Q: The target is a Mut7-C RNAse domain-containing protein from Marinitoga.

Target sequence: MNEFCFILDATLGKLAQKIRILGFNAMYFNNITYEELEIFISKNSNCIVLTRNRKFYEKLKEKYDILFIKSDLWRAQLRFVVKKLNLKLINLKIFSRCIICNSQLVKVKKENYKDIIPDHVYRTCDEYSYCEKCQKIYWHGTHVEHVLCDLREIFKE

Starting minibinder: NPQKETIKYMTKAITIINQKREQLEEHADDKAAVKEILKEMMEKLEPLRPKDEEVFEFAAQFVRQFEALYQ

The predicted pose of the binder on its target:
Amino acid sequence: MNEFCFILDATLGKLAQKIRILGFNAMYFNNITYEELEIFISKNSNCIVLTRNRKFYEKLKEKYDILFIKSDLWRAQLRFVVKKLNLKLINLKIFSRCIICNSQLVKVKKENYKDIIPDHVYRTCDEYSYCEKCQKIYWHGTHVEHVLCDLREIFKE
Amino acid sequence: NPQKETIKYMTKAITIINQKREQLEEHADDKAAVKEILKEMMEKLEPLRPKDEEVFEFAAQFVRQFEALYQ
Repeated sequence: MNEFCFILDATLGKLAQKIRILGFNAMYFNNITYEELEIFISKNSNCIVLTRNRKFYEKLKEKYDILFIKSDLWRAQLRFVVKKLNLKLINLKIFSRCIICNSQLVKVKKENYKDIIPDHVYRTCDEYSYCEKCQKIYWHGTHVEHVLCDLREIFKE
Repeated sequence: NPQKETIKYMTKAITIINQKREQLEEHADDKAAVKEILKEMMEKLEPLRPKDEEVFEFAAQFVRQFEALYQ
């Protein structure tokens, strides 16, 4: 199955987090110049570039896979990306990627991580993922609530 | 809280789908195994139907898309 990857400029940090929630590789650098970003794009030309900067879009649109994002609201941004790329439900791998560092999460057994899981979560949640890079535990149902509530609408036919 | 109930059932559905997707990918070249895994996916999702029919119908779309993919 063909995996999507995205490169986002600094204006799209929240969108990057939401795309990571959907399970996609979303490369976002909070403190990068457009010159440095262009070099990064040239080395990752198979990825889809997302930007709200019209000049940057116009400069690169003939060379790279790039989308201009008009809205400053993350729901509208995500809906636009989903529709423009015809993303399907089967492309999503929710709970698979760290929203902070973009790393793939590993599934873990709660018994091995009891020390870092709140007691009330431990008793009520059975599915956990872990980011080795951030050393952060994720339990299913948190961090993704806004996206989960919106999935039916965003992917509505 | 209706929103919390929807999140609960969506989370359960997504967890089932992810577990079965891993099995599908592992056995992608075995059509009999794929057919059985897809049957099991629907069986695990069916208890959601009386709980939240809209979540169930959303999750069933995944099954239909996986069926089309692995034909």

A: All the structures and binding outcomes here are computed, not measured.

Q: If Q3→E, E22→A, F58→Y and F66→V went into the binder, would the complex be more or less stable?

A: Less stable, as predicted. In helix 1, E3 only grazes target C149, where Q3 packed, and A22 gives up the salt bridge to target K107. In helix 3, V66 still meets target I90, while Y58 keeps target L89 and R152 but loses L151. A new salt bridge from binder D52 to target R152 apparently cannot compensate. The starting design remains the incumbent.

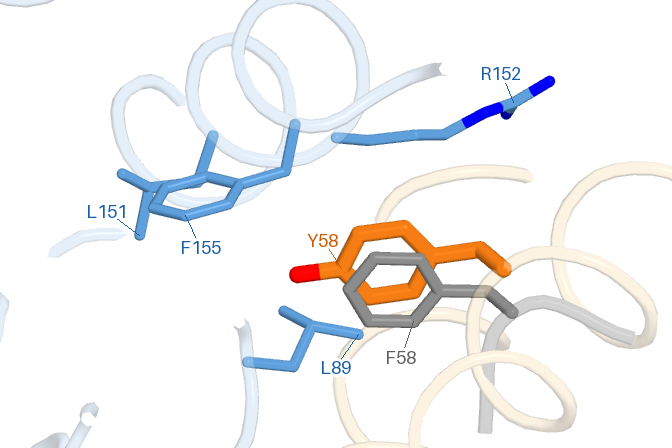
F58→Y beside target L89, L151, R152 and F155, with the old side chain gray, the new one orange and target residues blue. In every panel, a dashed line is a polar contact in that particular model; only those that persist from model to model count as bonds in the text.

Q: Say we engineer in T6→F, F58→L and F62→E. Gain, loss, or no real change?

A: A large predicted loss, with no reliable bound arrangement. T6, in helix 1, only brushed target R152, but F58 and F62 both packed against target L89. Replacing both rings while enlarging position 6 may disturb too much at once.

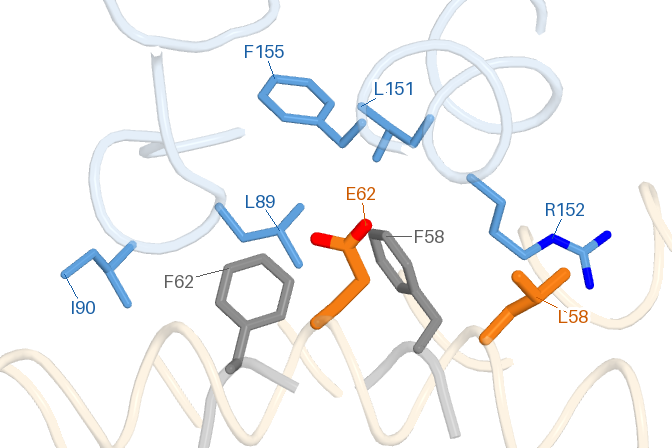
F58→L and F62→E laid onto the incumbent's pose, near target L89, I90, L151, R152 and F155.

Q: With I7→A and F62→E, is binding tightened or loosened?

A: Tightened, by the look of the prediction. E62 keeps target L89, adds K88 and hydrogen-bonds to the backbone of L89 and I90. A carboxylate can accept bonds from backbone NH groups, which phenylalanine cannot. In helix 1, the smaller A7 keeps target E145 and trades C149 for L148. The binder shifts, bringing its T6 against target C149 and its I17 against L89. Both mutations enter the incumbent, and their shares of the gain are unknown.

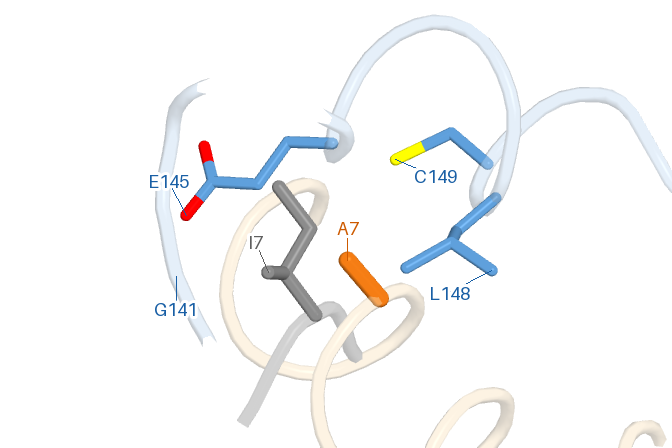
I7→A among target G141, E145, L148 and C149.

Q: Would L24→A, F58→L and E62→V likely compromise the binder's hold?

A: Yes, severely in the model, which finds no dependable placement. L24, in helix 1, hardly reached target I90, whereas F58 lay against target L89, L151, R152 and F155. Valine cannot make the side-chain hydrogen bonds of E62, a plausible cause, though not an isolated one.

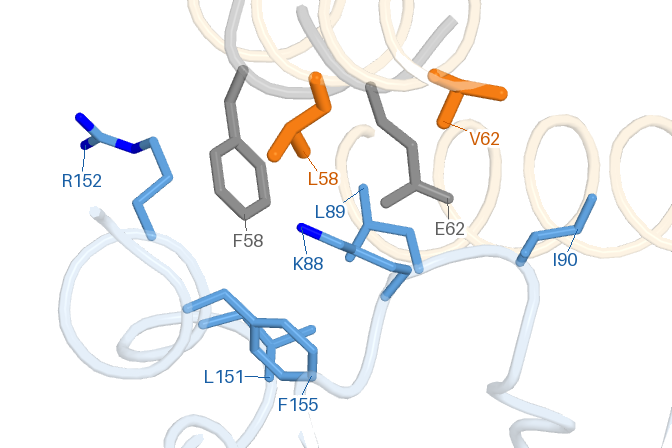
F58→L and E62→V laid onto the incumbent's pose, near target K88, L89, I90, L151, R152 and F155.

Q: Does the variant with K4→H, A7→V and E62→I weaken or strengthen the association?

A: It is predicted to weaken it greatly. I62 touches target L89 but loses the backbone hydrogen bonds. V7 keeps target E145 without L148, and H4, early in helix 1, has no lasting contact where K4 skimmed E145. The binder shifts and recovers some starting contacts, suggesting that the incumbent's fit depends on A7, E62 or both.

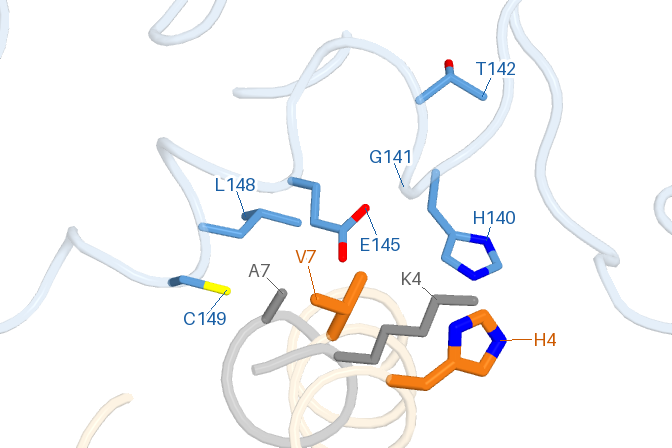
A7→V and K4→H near target H140, G141, T142, E145, L148 and C149.

Q: If T6→F, I17→L and E26→A went into helix 1, would the complex be more or less stable?

A: Much less stable in the prediction, with no trustworthy pose. T6 rested on target C149, I17 on target L89 and I90, and E26 had no regular partner. Reshaping the two contacting side chains may spoil the fit.

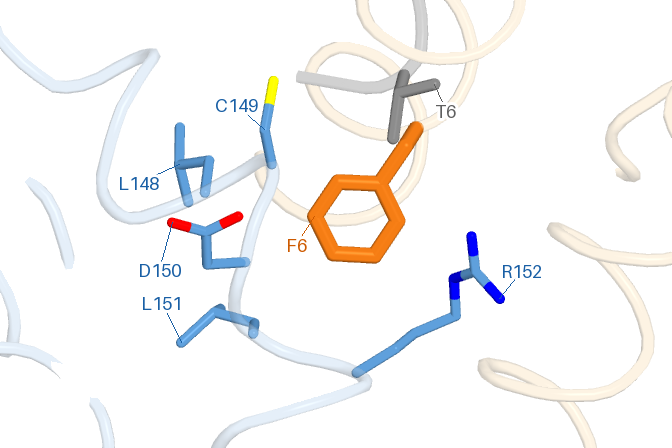
T6→F laid onto the incumbent's pose, near target L148, C149, D150, L151 and R152.

Q: Say we introduce A7→Y, I14→L, R21→D and E25→Y, all in helix 1. Gain, loss, or no real change?

A: A large computed loss, and the binder's position is unresolved. R21 formed a salt bridge with target E3, which aspartate would be expected to repel. Tyrosine may also crowd the space A7 occupied by target E145 and L148. I14 packed against target L92 and I94, while E25 scarcely met target M1. No single cause can be separated out.

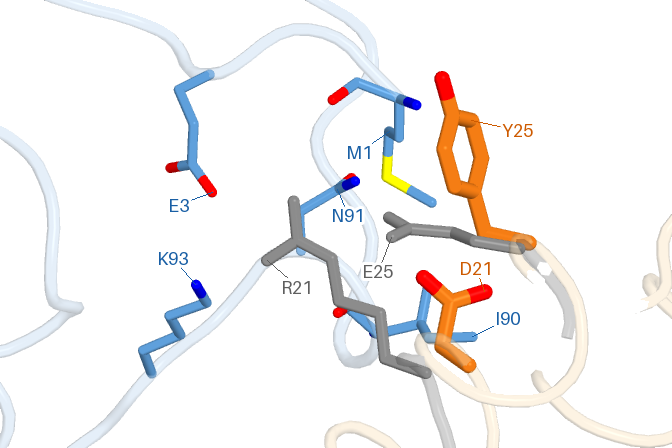
R21→D and E25→Y laid onto the incumbent's pose, near target M1, E3, I90, N91 and K93.

Q: With I14→Y, N18→L, E54→D and Q65→M, is binding tightened or loosened?

A: Greatly loosened, judging by a prediction with no convincing pose. Tyrosine may be too bulky for I14's place against target L92 and I94, and leucine cannot reproduce N18's hydrogen bond to the target L92 backbone. In helix 3, the mutations shorten E54, which paired with target R152, and replace Q65, which only grazed target K88.

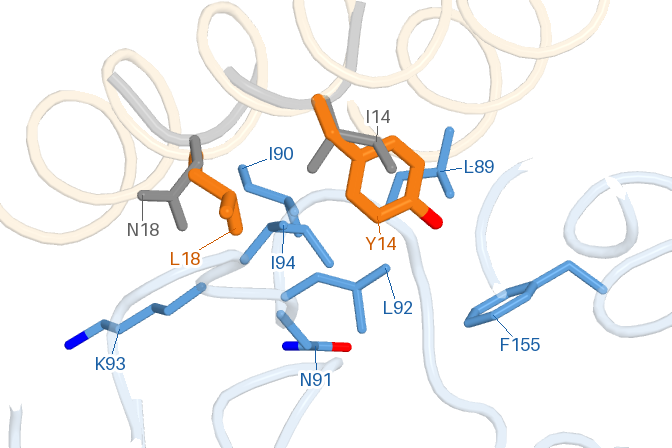
I14→Y and N18→L laid onto the incumbent's pose, near target L89, I90, N91, L92, K93, I94 and F155.

Q: Would T6→F and T11→I likely compromise the hold?

A: Yes, the predicted hold is far weaker. F6 meets target R152 instead of C149, and I11, also in helix 1, keeps target H140 but trades F95 for L148. The binder shifts, and its M10 leaves target L148, L151 and R152 for L89 and I90. That displacement may outweigh the added hydrophobic surface.

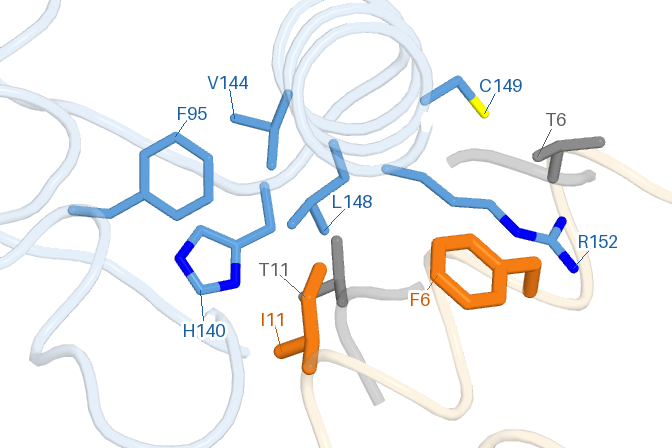
T11→I and T6→F near target F95, H140, V144, L148, C149 and R152.

Q: Does combining A7→Y, I14→E, E25→T and E62→Q weaken or strengthen the association?

A: It weakens it sharply in the model, leaving no credible pose. Position 7 again grows large, E14 brings charge toward the hydrophobic target L92 and I94, and Q62 removes the charge beside the target L89 and I90 backbone. Any of these could contribute. E25 had little contact to lose.

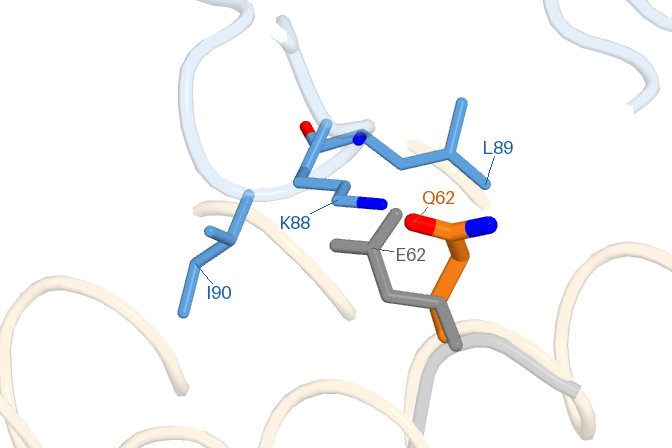
E62→Q laid onto the incumbent's pose, near target K88, L89 and I90.

Q: If just T6→F and I17→L went in, would the complex be more or less stable?

A: Far less stable, as computed, again without a reliable placement. So the earlier loss with this pair does not require E26→A. This incumbent seems not to tolerate changing both the residue facing target C149 and the one facing target L89 and I90 in this way.

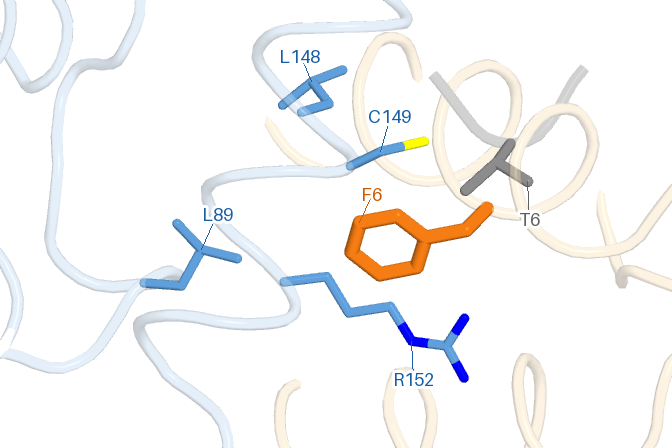
T6→F with target L89, L148, C149 and R152.

Q: Say we engineer in T11→I, I17→L and F58→L. Gain, loss, or no real change?

A: A predicted gain. I11 keeps target H140 and swaps F95 for L148, a suitable partner for a hydrocarbon side chain. L17 retains target L89 and I90. L58 leaves target L89 and L151, keeps R152 and F155, and reaches K156, which also gains a salt bridge from binder E54. Each mutation has appeared in a losing candidate, so the combination seems to matter. All three join the incumbent.

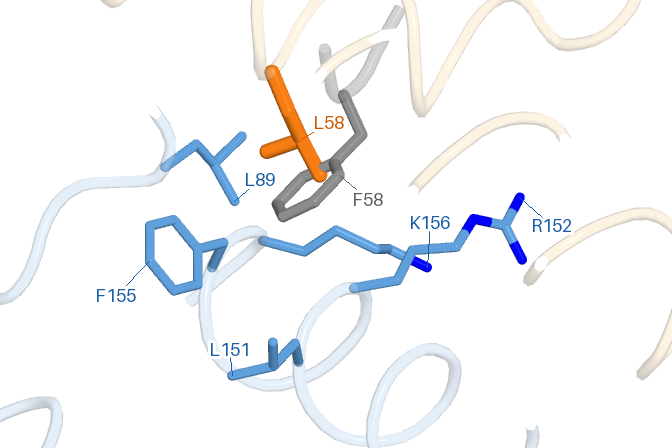
F58→L near target L89, L151, R152, F155 and K156.

Q: With T6→F, E26→A and P50→A, is binding tightened or loosened?

A: Seemingly neither, in the prediction. F6 adds target L148 to the C149 and R152 that T6 touched, and binder I11 reaches target I94. However, binder A7 loses target L148, and binder M10 loses target L151 and R152, so the changes may cancel. Position 26 and position 50, in helix 2, have no lasting contact either way. The incumbent stays.

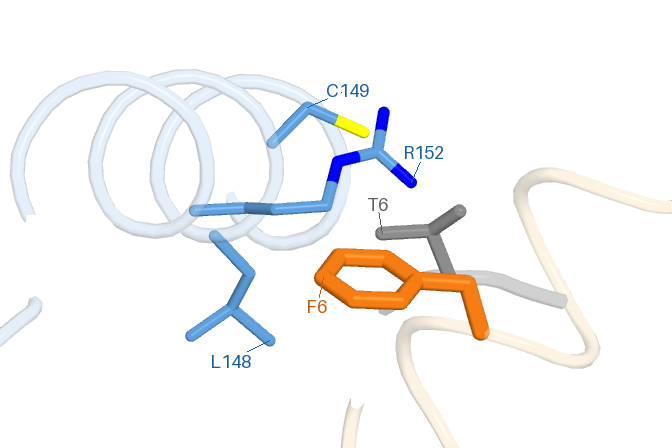
T6→F against target L148, C149 and R152.

Q: Would T6→F, Y9→N, T15→N and A33→K likely compromise the hold?

A: Unlikely; the hold is predicted to tighten. F6 again lies across target L148, C149 and R152, with the same gains and losses nearby. Positions 9 and 15 in helix 1, and 33 in helix 2, make no consistent target contact before or after. The contacts therefore do not explain why this candidate does better than the previous one. All four mutations enter the incumbent.

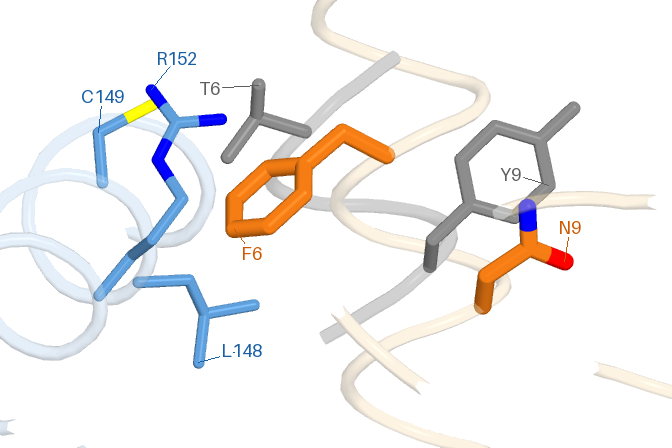
T6→F and Y9→N, with target L148, C149 and R152.

Q: Does the variant with R21→M, L24→W, E25→S and E62→L weaken or strengthen the association?

A: It weakens it greatly, by prediction. M21 keeps target I90 but loses M1 and the E3 salt bridge, and W24 and S25 both let go of target M1. L62 packs against target K88 and L89 without the backbone hydrogen bonds. Hydrophobic contact appears a poor substitute for these polar links.

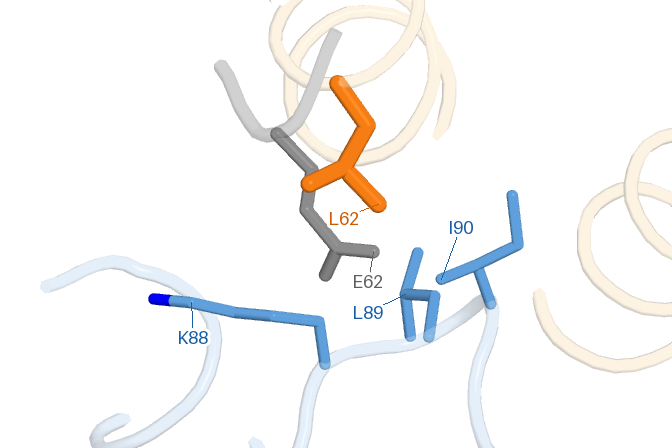
E62→L beside target K88, L89 and I90.

Q: If N18→Q, E54→K and F66→L went in, would the complex be more or less stable?

A: Less stable, in the model. The longer Q18 still touches target K93 but loses the hydrogen bonds to the target I90 and L92 backbone. K54 gives up salt bridges with target R152 and K156, whose charge it now shares. L66 loses target M1 and only brushes I90. Each loss could contribute.

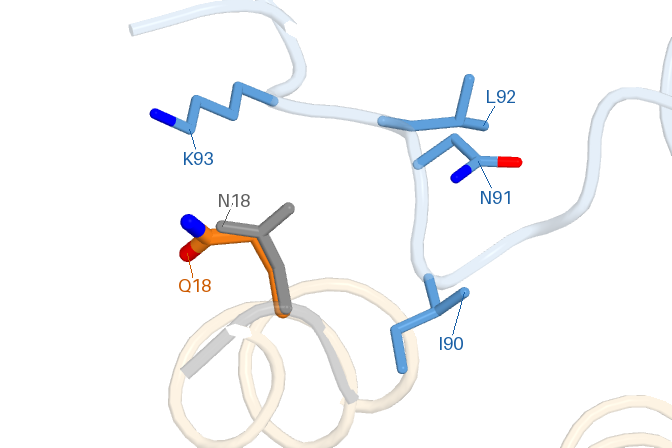
N18→Q near target I90, N91, L92 and K93.

Q: Say we introduce K4→F and E54→D. Gain, loss, or no real change?

A: No real predicted change. F4 packs against target C125 and H140, which K4 only skimmed. The shorter D54 keeps the salt bridge to target K156 but loses R152, and binder R21 loses its bridge to target E3. New packing may offset the lost charge pairs, and the incumbent stays.

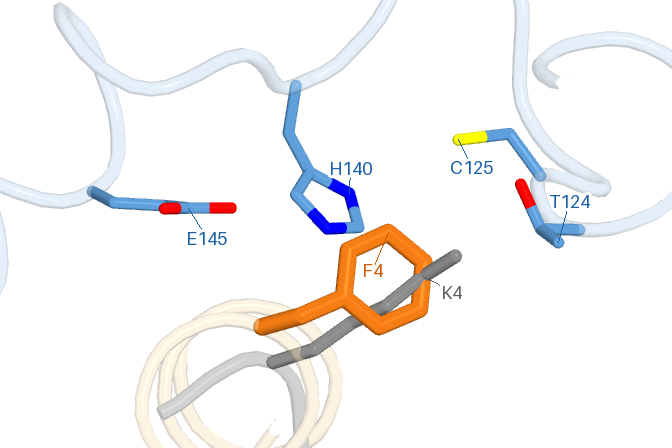
K4→F near target T124, C125, H140 and E145.

Q: Which design is best overall, and what does this target want?

A: The incumbent, carrying T6→F, I7→A, Y9→N, T11→I, T15→N, I17→L, A33→K, F58→L and F62→E. Its modelled interface is confident, and its predicted binding is far better than the starting design's.

Final sequence: NPQKEFAKNMIKAINILNQKREQLEEHADDKAKVKEILKEMMEKLEPLRPKDEEVFELAAQEVRQFEALYQ

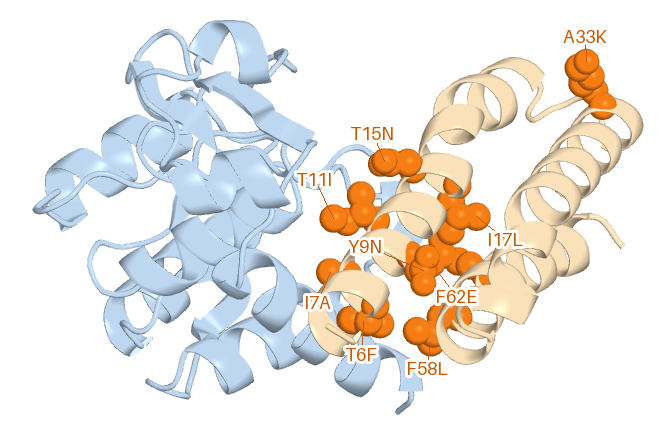
The whole final complex, with the target pale blue, the binder pale orange and side chains that differ from the start as orange spheres.

A: The predictions favor binder helices 1 and 3 carrying the interface. Along helix 1, they favor a small residue at 7 facing target E145, with F6, M10 and I11 around target L148, and aliphatic I14 and L17 against the patch of target L89, I90, L92 and I94. On helix 3, L58 fits by target R152 and F155.

Around that packing, they favor glutamate at 62 and asparagine at 18 for hydrogen bonds to the target backbone, arginine at 21 for target E3, and an acidic residue at 54 for target R152 and K156.

They disfavor candidates with hydrophobic replacements for E62, bulk at 7, tyrosine or charge at 14, or reversed charges at 21 or 54. These mutations all came in groups, so individual blame is an inference. The predicted value of F6, I11, L17 and L58 depends on the rest of the binder, so they are best judged in combination.